# Nanobody mutations against a bacterial cyclic nucleotide-binding domain-containing protein

Target: MIDKNILKDLAYFKDLTDEQIGKIAEIANERSVSKGEYITKQGETATALYIVISGRVAVEIDLPRGRKIAIDFVEKGGFFGWSALVSPHVLTASCLSPDNTDLAELPQGPLRALLAADDTLRAAIMEMLAHLIANRLSDTRLQLSYLLGWD

Starting nanobody, numbered sequentially: QVQLVESGGGSVQAGGSLRLSCAASGSTDYIWAIGWFRQAPGKEREGVAALNLVIDRAYYADSVKGRFTVSLDNAKNTVYLQMNSLKPEDTALYYCAAAFRGPRRPLPPEEYDYWGQGTQVTVSA

This is the structural model for those sequences.
């Protein structure tokens, strides 16, 4: 359970009622992550949906010869770990905290139970997820197109 | 936080060669690209060469193609700029810079997030 005032100013929650934000706050945990720590690892079971409250999170891709890059930085108000709500619930990327970061953690089980019990909230959260995934796809396509300039 | 330190500058006669080094230290994870830039007195900083570390591809300004080569020593976190067939117009303060996101284009300085202090290259006629 966290203070719902932490959640009410999030852009993706702007159309949720105060009651709906309260239900999310009831199942949420605070989680602080130190610089350099992983929150999620690719290939593991997605146990939670995460919201960045302060700091930022790098979404990583491994490269050959032990190098890695970040394809995105999830900043305050951003979400990651949505495989918790998307079958087969397997994380598709690793996420690391490059700075000290505070998160709201929405555990998969309670979150899915909440959405199963409230169709209006389920619709709002699934619409949010669709926007998040569409934006990630668009950004990835742009990054791919930029590689053409290196010929 | 990353630190970039250039070295290998100096004076050389036209037609000569120099090899610049850009040593990266600190938080070197997530570097997408390393660029080499130069600034002559009274001129704006311009991109000379860049190396995309994601696809192992180099890009060169037309003014240096065929004369300059960029390379990476991954074990040393060091990028080199081999400059051959140097001309007086190559005289400038040379900088390396790192990008922590995929650059939209290889050579514009605004695509690069962190910069070294520079090393002077002087080419005599």
């Amino acid at each position: 359970m966290i203070d719902k005032n932490i959640l009410k100013d999030l852009a993706y929650f702007k159309d949720l009622t105060d009651e709906q934000i309260g239900k999310i706050a009831e199942i949420a945990n605070e989680r602080s992550v130190s610089k350099g720590e992983y929150i999620t690892k690719q290939g593991e079971t997605a146990t939670a949906l995460y919201i960045v409250i302060s700091g930022r999170v790098a979404v990583e891709i491994d490269l050959p010869r032990g190098r890695k890059i970040a394809i995105d930085f999830v900043e305050k108000g951003g979400f990651f770990g949505w495989s918790a709500l998307v079958s087969p619930h397997v994380l598709t990327a690793s996420c690391l905290s490059p700075d000290n970061t505070d998160l709201a953690e929405l555990p998969q089980g309670p979150l899915r139970a909440l959405l199963a019990a409230d169709d209006t909230l389920r619709a709002a959260i699934m619409e949010m997820l669709a926007h998040l995934i569409a934006n990630r796809l668009s950004d990835t396509r742009l990054q791919l197109s930029y590689l053409l300039g290196w010929d | 936080q990353v630190q970039l330190v250039e070295s290998g500058g100096g004076s050389v006669q036209a037609g000569g060669s120099l090899r610049l080094s850009c040593a990266a230290s600190g938080s070197t994870d997530y570097i997408w690209a390393i660029g080499w830039f130069r600034q002559a007195p009274g001129k704006e900083r311009e991109g000379v060469a860049a190396l995309n570390l994601v696809i192992d591809r180099a890009y060169y300004a037309d003014s240096v193609k065929g004369r300059f080569t960029v390379s990476l020593d991954n074990a040393k976190n060091t990028v080199y700029l081999q400059m051959n067939s140097l001309k007086p117009e190559d005289t400038a303060l040379y900088y390396c810079a790192a990008a922590f996101r995929g650059p939209r284009r290889p050579l514009p300085p605004e695509e690069y997030d962190y910069w070294g202090q520079g090393t002077q290259v002087t080419v005599s006629a």

All structures here are modeled, so every binding effect is a prediction, not a measurement.

## D29S + F100S + G102A

Binder D29 packs against target K68, while F100 and G102 graze target F73 and Y146, respectively. How do these mutations affect recognition?

Prediction: Recognition improves, and this design becomes the parent. A102 packs against target Q143, S29 brushes target K68 and I69, and S100 makes no lasting contact. Binder Y30 loses its backbone hydrogen bond to target K68. Alanine's added methyl may help, though its effect is not isolated.

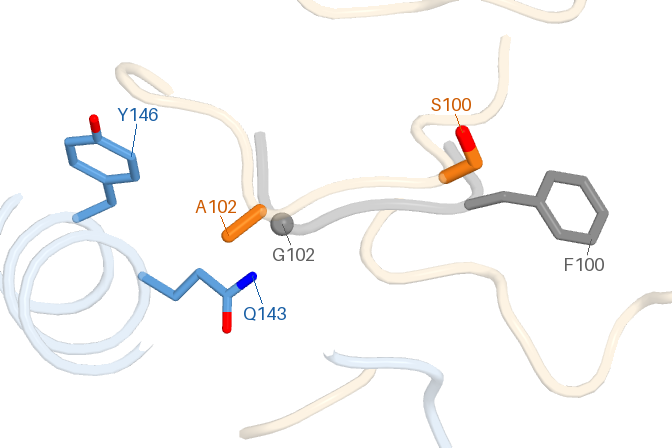
G102A and F100S with target Q143 and Y146, showing old side chains in gray, new ones in orange and target residues in blue. Dashes in these pictures mark polar contacts in a single prediction; a bond that most other predictions lack is treated as absent in the text.

## R104N

Binder R104, in CDR3, lies against target Y146. Is R104N likely to reinforce the interaction?

Prediction: No, it is likely undermined severely, with no reliable bound structure. Asparagine probably lacks the reach and charge that suit arginine to an aromatic ring.

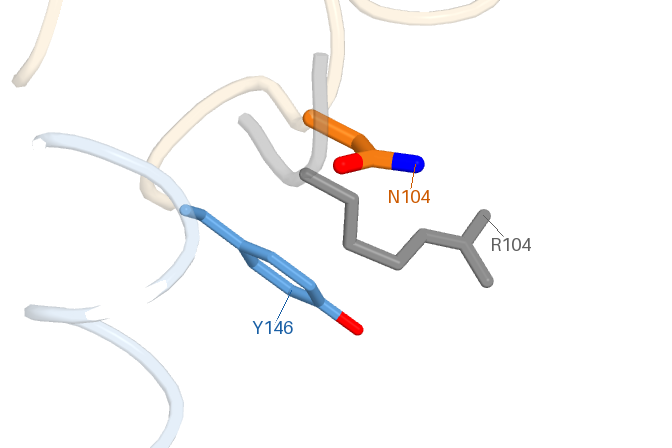
R104N beside target Y146.

## Y30K + Y59L + A102G

Binder Y30 covers target strand residues A58, E60, I69, A70 and F73, hydrogen-bonding to E60. Binder Y59 meets target W150, and A102 meets target Q143. Would these mutations compromise the hold?

Prediction: Yes, badly, leaving the placement uncertain. Lysine may replace a broad ring poorly on this largely nonpolar patch, but any of the changes could contribute.

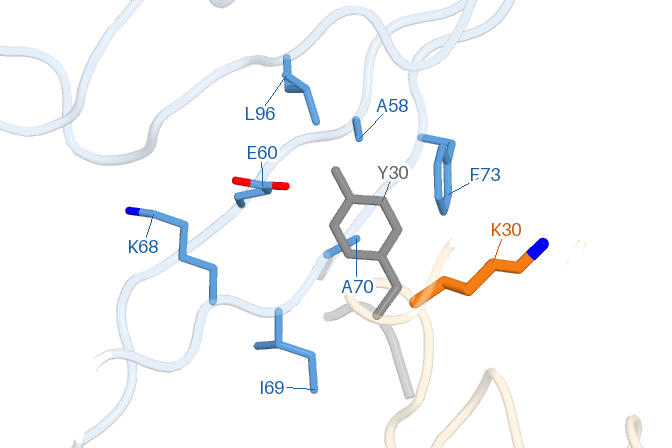
Y30K with target A58, E60, I69, A70 and F73.

## I31Q + V54I + R57V + A58F

Binder V54 packs against target L63 and I69, and R57 against target W150. Binder I31 grazes target R67 and I69, and binder A58 grazes target W150. Does binding get worse or better?

Prediction: Much worse, most likely, and no dependable complex emerges. Shortening R57 and enlarging its neighbor may spoil the fit around the tryptophan.

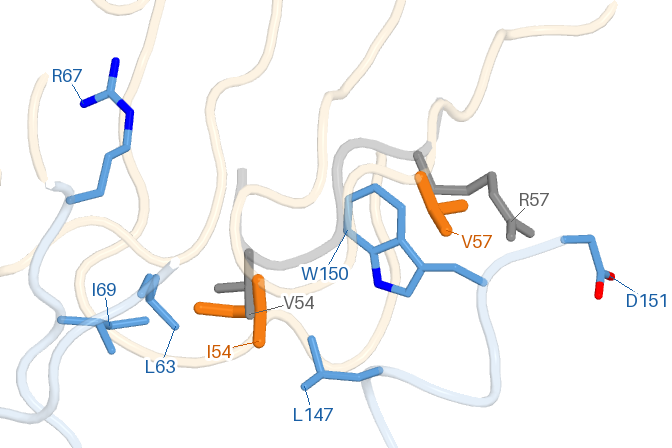
V54I and R57V with target L63, I69, L147 and W150.

## S29L + L53F + D56G + R57S

Binder S29 brushes target K68 and I69, and the L53 backbone hydrogen-bonds to target R67. Binder D56 forms a salt bridge with target R65, and R57 rests on target W150. Would this design outcompete the parent?

Prediction: No, it would plausibly lose by far, having no convincing binding mode. Removing both CDR2 charges and their contacts is one possible cause.

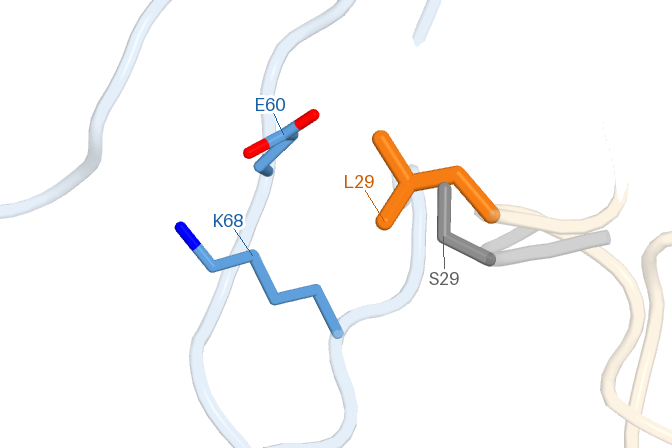
S29L, overlaid on the earlier design's pose, near target E60 and K68.

## R101Q

Binder R101, in CDR3, makes no lasting target contact. Keep, cut or indifferent?

Prediction: Keep; binding improves, and this design becomes the parent. Q101 makes no lasting contact either, so the contacts do not explain the gain.

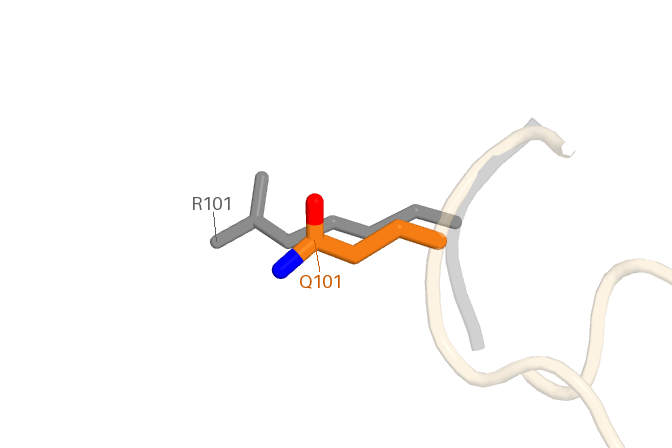
R101Q, with no target residue close enough to draw.

## I31W + W32M + L51V + R104I

Binder W32 packs against target I69 and Q143, and R104 against target Y146. Binder I31 and L51 only skim target I69 and W150, respectively. What happens to recognition?

Prediction: It suffers greatly, with no trustworthy placement. Losing R104 may suffice, as R104N suggests, and methionine also gives up W32's broad face.

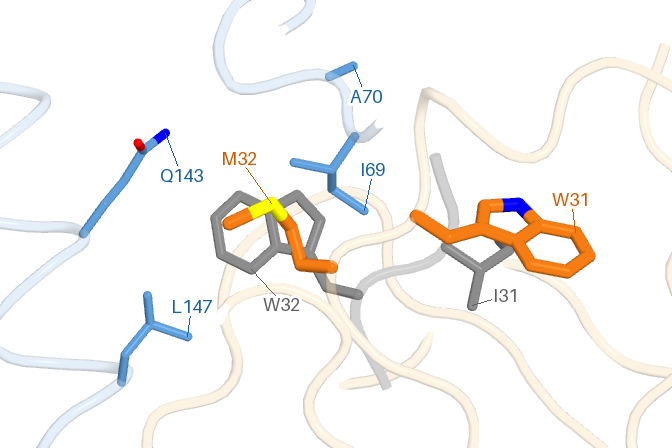
W32M and I31W with target I69, A70, Q143 and L147.

## Y30A + L53E + P106I

Binder Y30 covers the target strands, the L53 backbone bonds to target R67, and P106 sits against target W150. Is the interaction likely to be reinforced?

Prediction: No, it is likely greatly weakened, and the complex is unresolved. Alanine removes the ring's packing, while replacing proline may loosen CDR3.

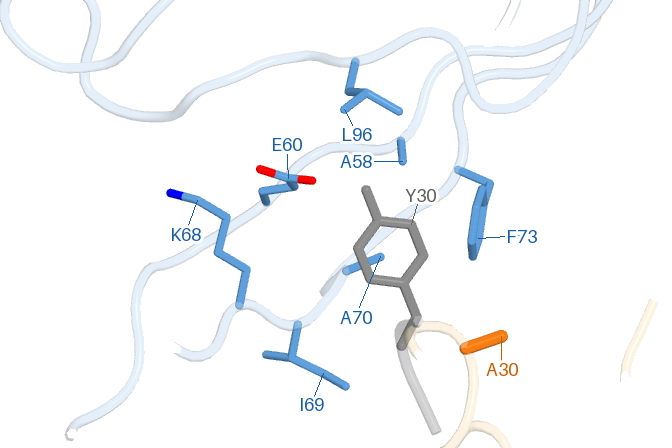
Y30A, overlaid on the earlier design's pose, near target A58, E60, A70 and F73.

## Y30L + A33V + D56S + P106E

Binder Y30 hydrogen-bonds to target E60, D56 pairs with target R65, and A33 and P106 both touch target W150. Would these mutations loosen the hold?

Prediction: Yes, drastically, and no credible fit is found. Leucine and serine cannot preserve the hydrogen bond and salt bridge, respectively, and glutamate may suit the tryptophan poorly.

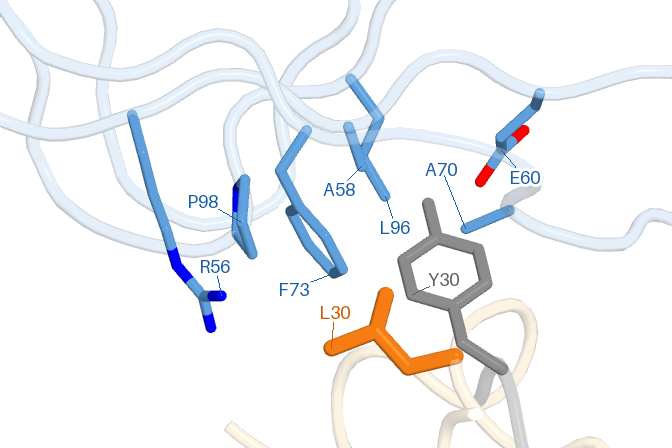
Y30L with target A58, E60, A70 and F73.

## W32S + N52L + A102M

Binder W32 contacts target I69 and Q143, N52 contacts target W150, and A102 contacts target Q143. Is binding worse or better?

Prediction: Far worse, most likely, with no settled pose. Serine may leave a cavity where W32 sat, while the other mutations could crowd their sites.

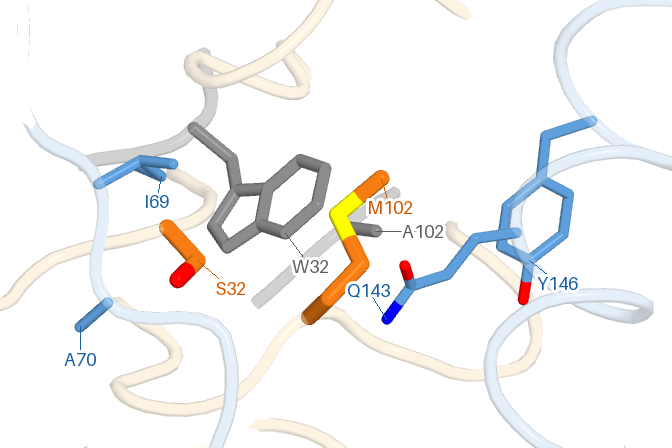
W32S and A102M with target I69, A70, Q143 and Y146.

## Y59W

Binder Y59, in CDR2, packs against target W150. Would Y59W outcompete the parent?

Prediction: No, it would plausibly lose heavily, and its position is uncertain. The larger ring system probably does not fit here, despite being aromatic.

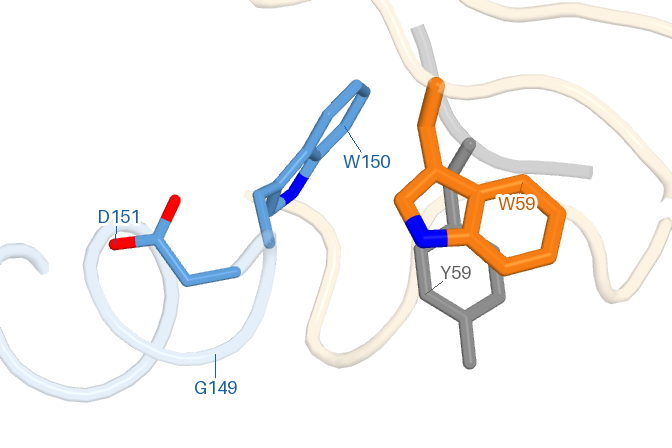
Y59W with target G149, W150 and D151.

## A50F + N52I + P103W

Binder A50 and N52 pack against target W150, while P103 grazes target Y146 and W150. Keep, cut or indifferent?

Prediction: Cut; binding worsens sharply, without a reliable complex. Together, these bulkier side chains may fill the space the target's tryptophan needs.

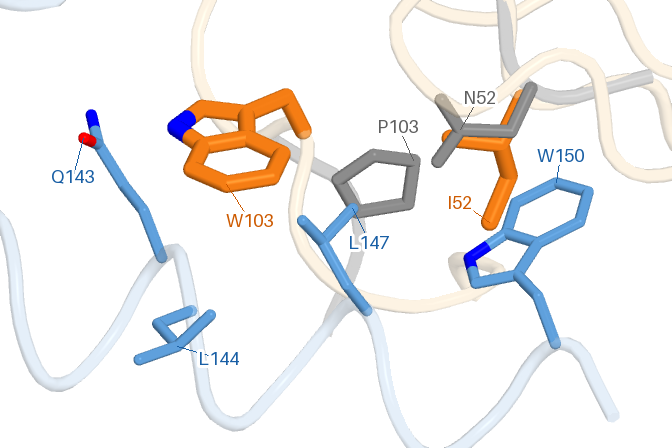
P103W and N52I, overlaid on the earlier design's pose, near target Q143, L147 and W150.

## I31R + L53N + P103G + P106T

Binder I31 skims target I69, and the L53 backbone bonds to target R67. Binder P103 grazes target Y146 and W150, and P106 packs against the latter. How does recognition respond?

Prediction: It suffers badly, and no convincing pose appears. Losing both prolines may make CDR3 too flexible, although the other mutations could also matter.

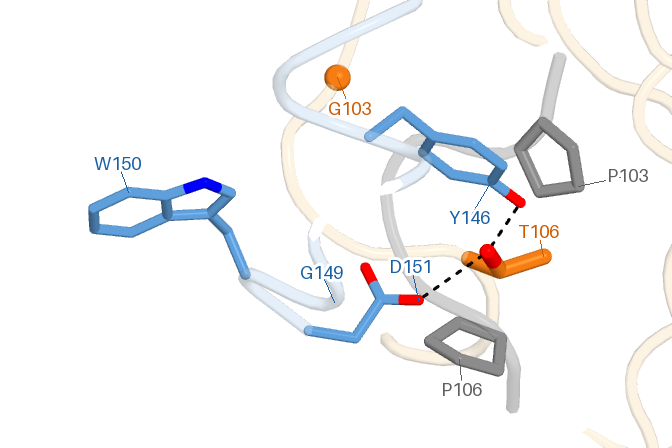
P106T and P103G with target Y146, G149, W150 and D151.

## A50L

The methyl of binder A50 touches target W150. Is A50L likely to strengthen the interaction?

Prediction: No, it is likely undermined severely, with no dependable placement. This single mutation suggests a tight space, consistent with the design carrying A50F.

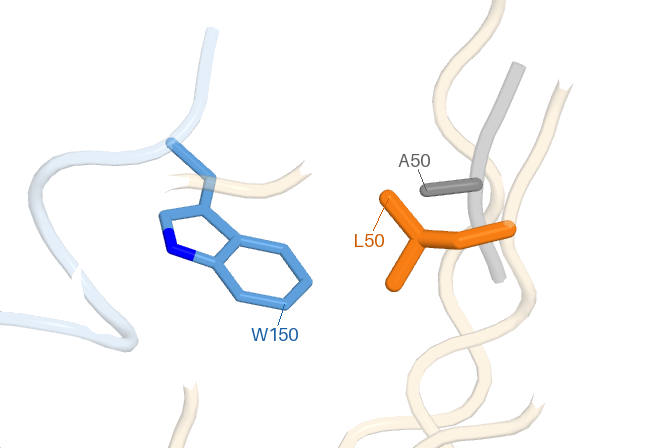
A50L beside target W150.

## N52S + Y59T + P108A + D113H

Binder N52 and Y59 pack against target W150, whereas P108 and D113 make no lasting contact. Would these mutations compromise the hold?

Prediction: Unlikely; the hold probably tightens, and this design becomes the parent. S52 and T59 still pack against target W150, while A108 and H113 stay out of steady contact.

CDR1 also changes partners. Binder S29 gains a hydrogen bond to target E60, packing against K68 and a backbone bond with A70, while binder Y30 releases target A58 and E60. Smaller neighbors may let the tryptophan seat better, but no single mutation can be credited.

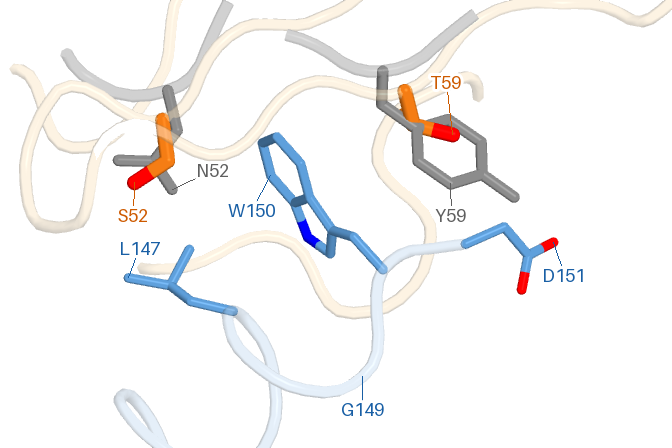
Y59T and N52S with target L147, G149, W150 and D151.

## Y30S + R57K + T59Y + A102G

Binder Y30 packs against target A70 and F73. Binder R57 packs against target L148 and W150 and hydrogen-bonds to their backbones, while T59 touches target W150. Binder A102 meets target Q143 and L147, its backbone bonding to Q143. Does binding get worse or better?

Prediction: Worse, most likely, so the parent stays. S30 only grazes target A70 and F73, and G102 only grazes target Q143, Y146 and L147. K57 keeps the hydrogen bonds but loses packing on target L148. Y59 touches target W150 and D151. Lost packing at positions 30, 57 and 102 plausibly outweighs that added contact.

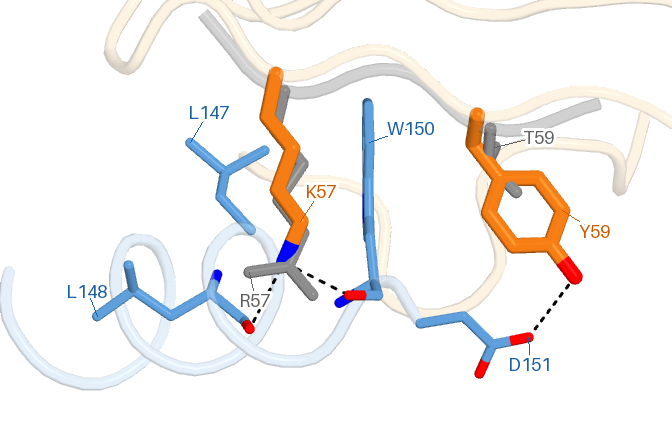
R57K and T59Y with target L147, L148, W150 and D151.

## What the predictions favor

The best design carries D29S + N52S + Y59T + F100S + R101Q + G102A + P108A + D113H. It has a confidently modeled interface and is predicted to bind far better than the start.

Final nanobody: QVQLVESGGGSVQAGGSLRLSCAASGSTSYIWAIGWFRQAPGKEREGVAALSLVIDRATYADSVKGRFTVSLDNAKNTVYLQMNSLKPEDTALYYCAAASQAPRRPLAPEEYHYWGQGTQVTVSA

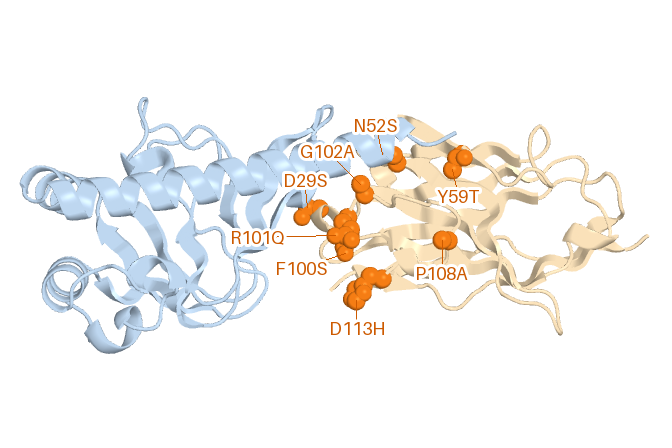
The final complex, with the target pale blue, the binder pale orange and side chains that differ from the start as orange spheres.

Around target W150, the predictions favor compact binder residues: A33, A50, S52, T59, P103 and P106, with the longer R57 bonding to the target backbone. Along the target helix, they favor binder R104 against Y146, A102 against Q143, and nonpolar binder V54 and I55 near L147.

On the target strands, they favor a small hydrogen-bonding residue at binder position 29 for target E60, and aromatics at 30 and 32, with W32 spanning strand and helix. Every design replacing either aromatic fares worse, though always alongside other mutations.

The clearest changes to avoid, each predicted to be very costly alone, are R104N and added bulk beside target W150, as in A50L and Y59W.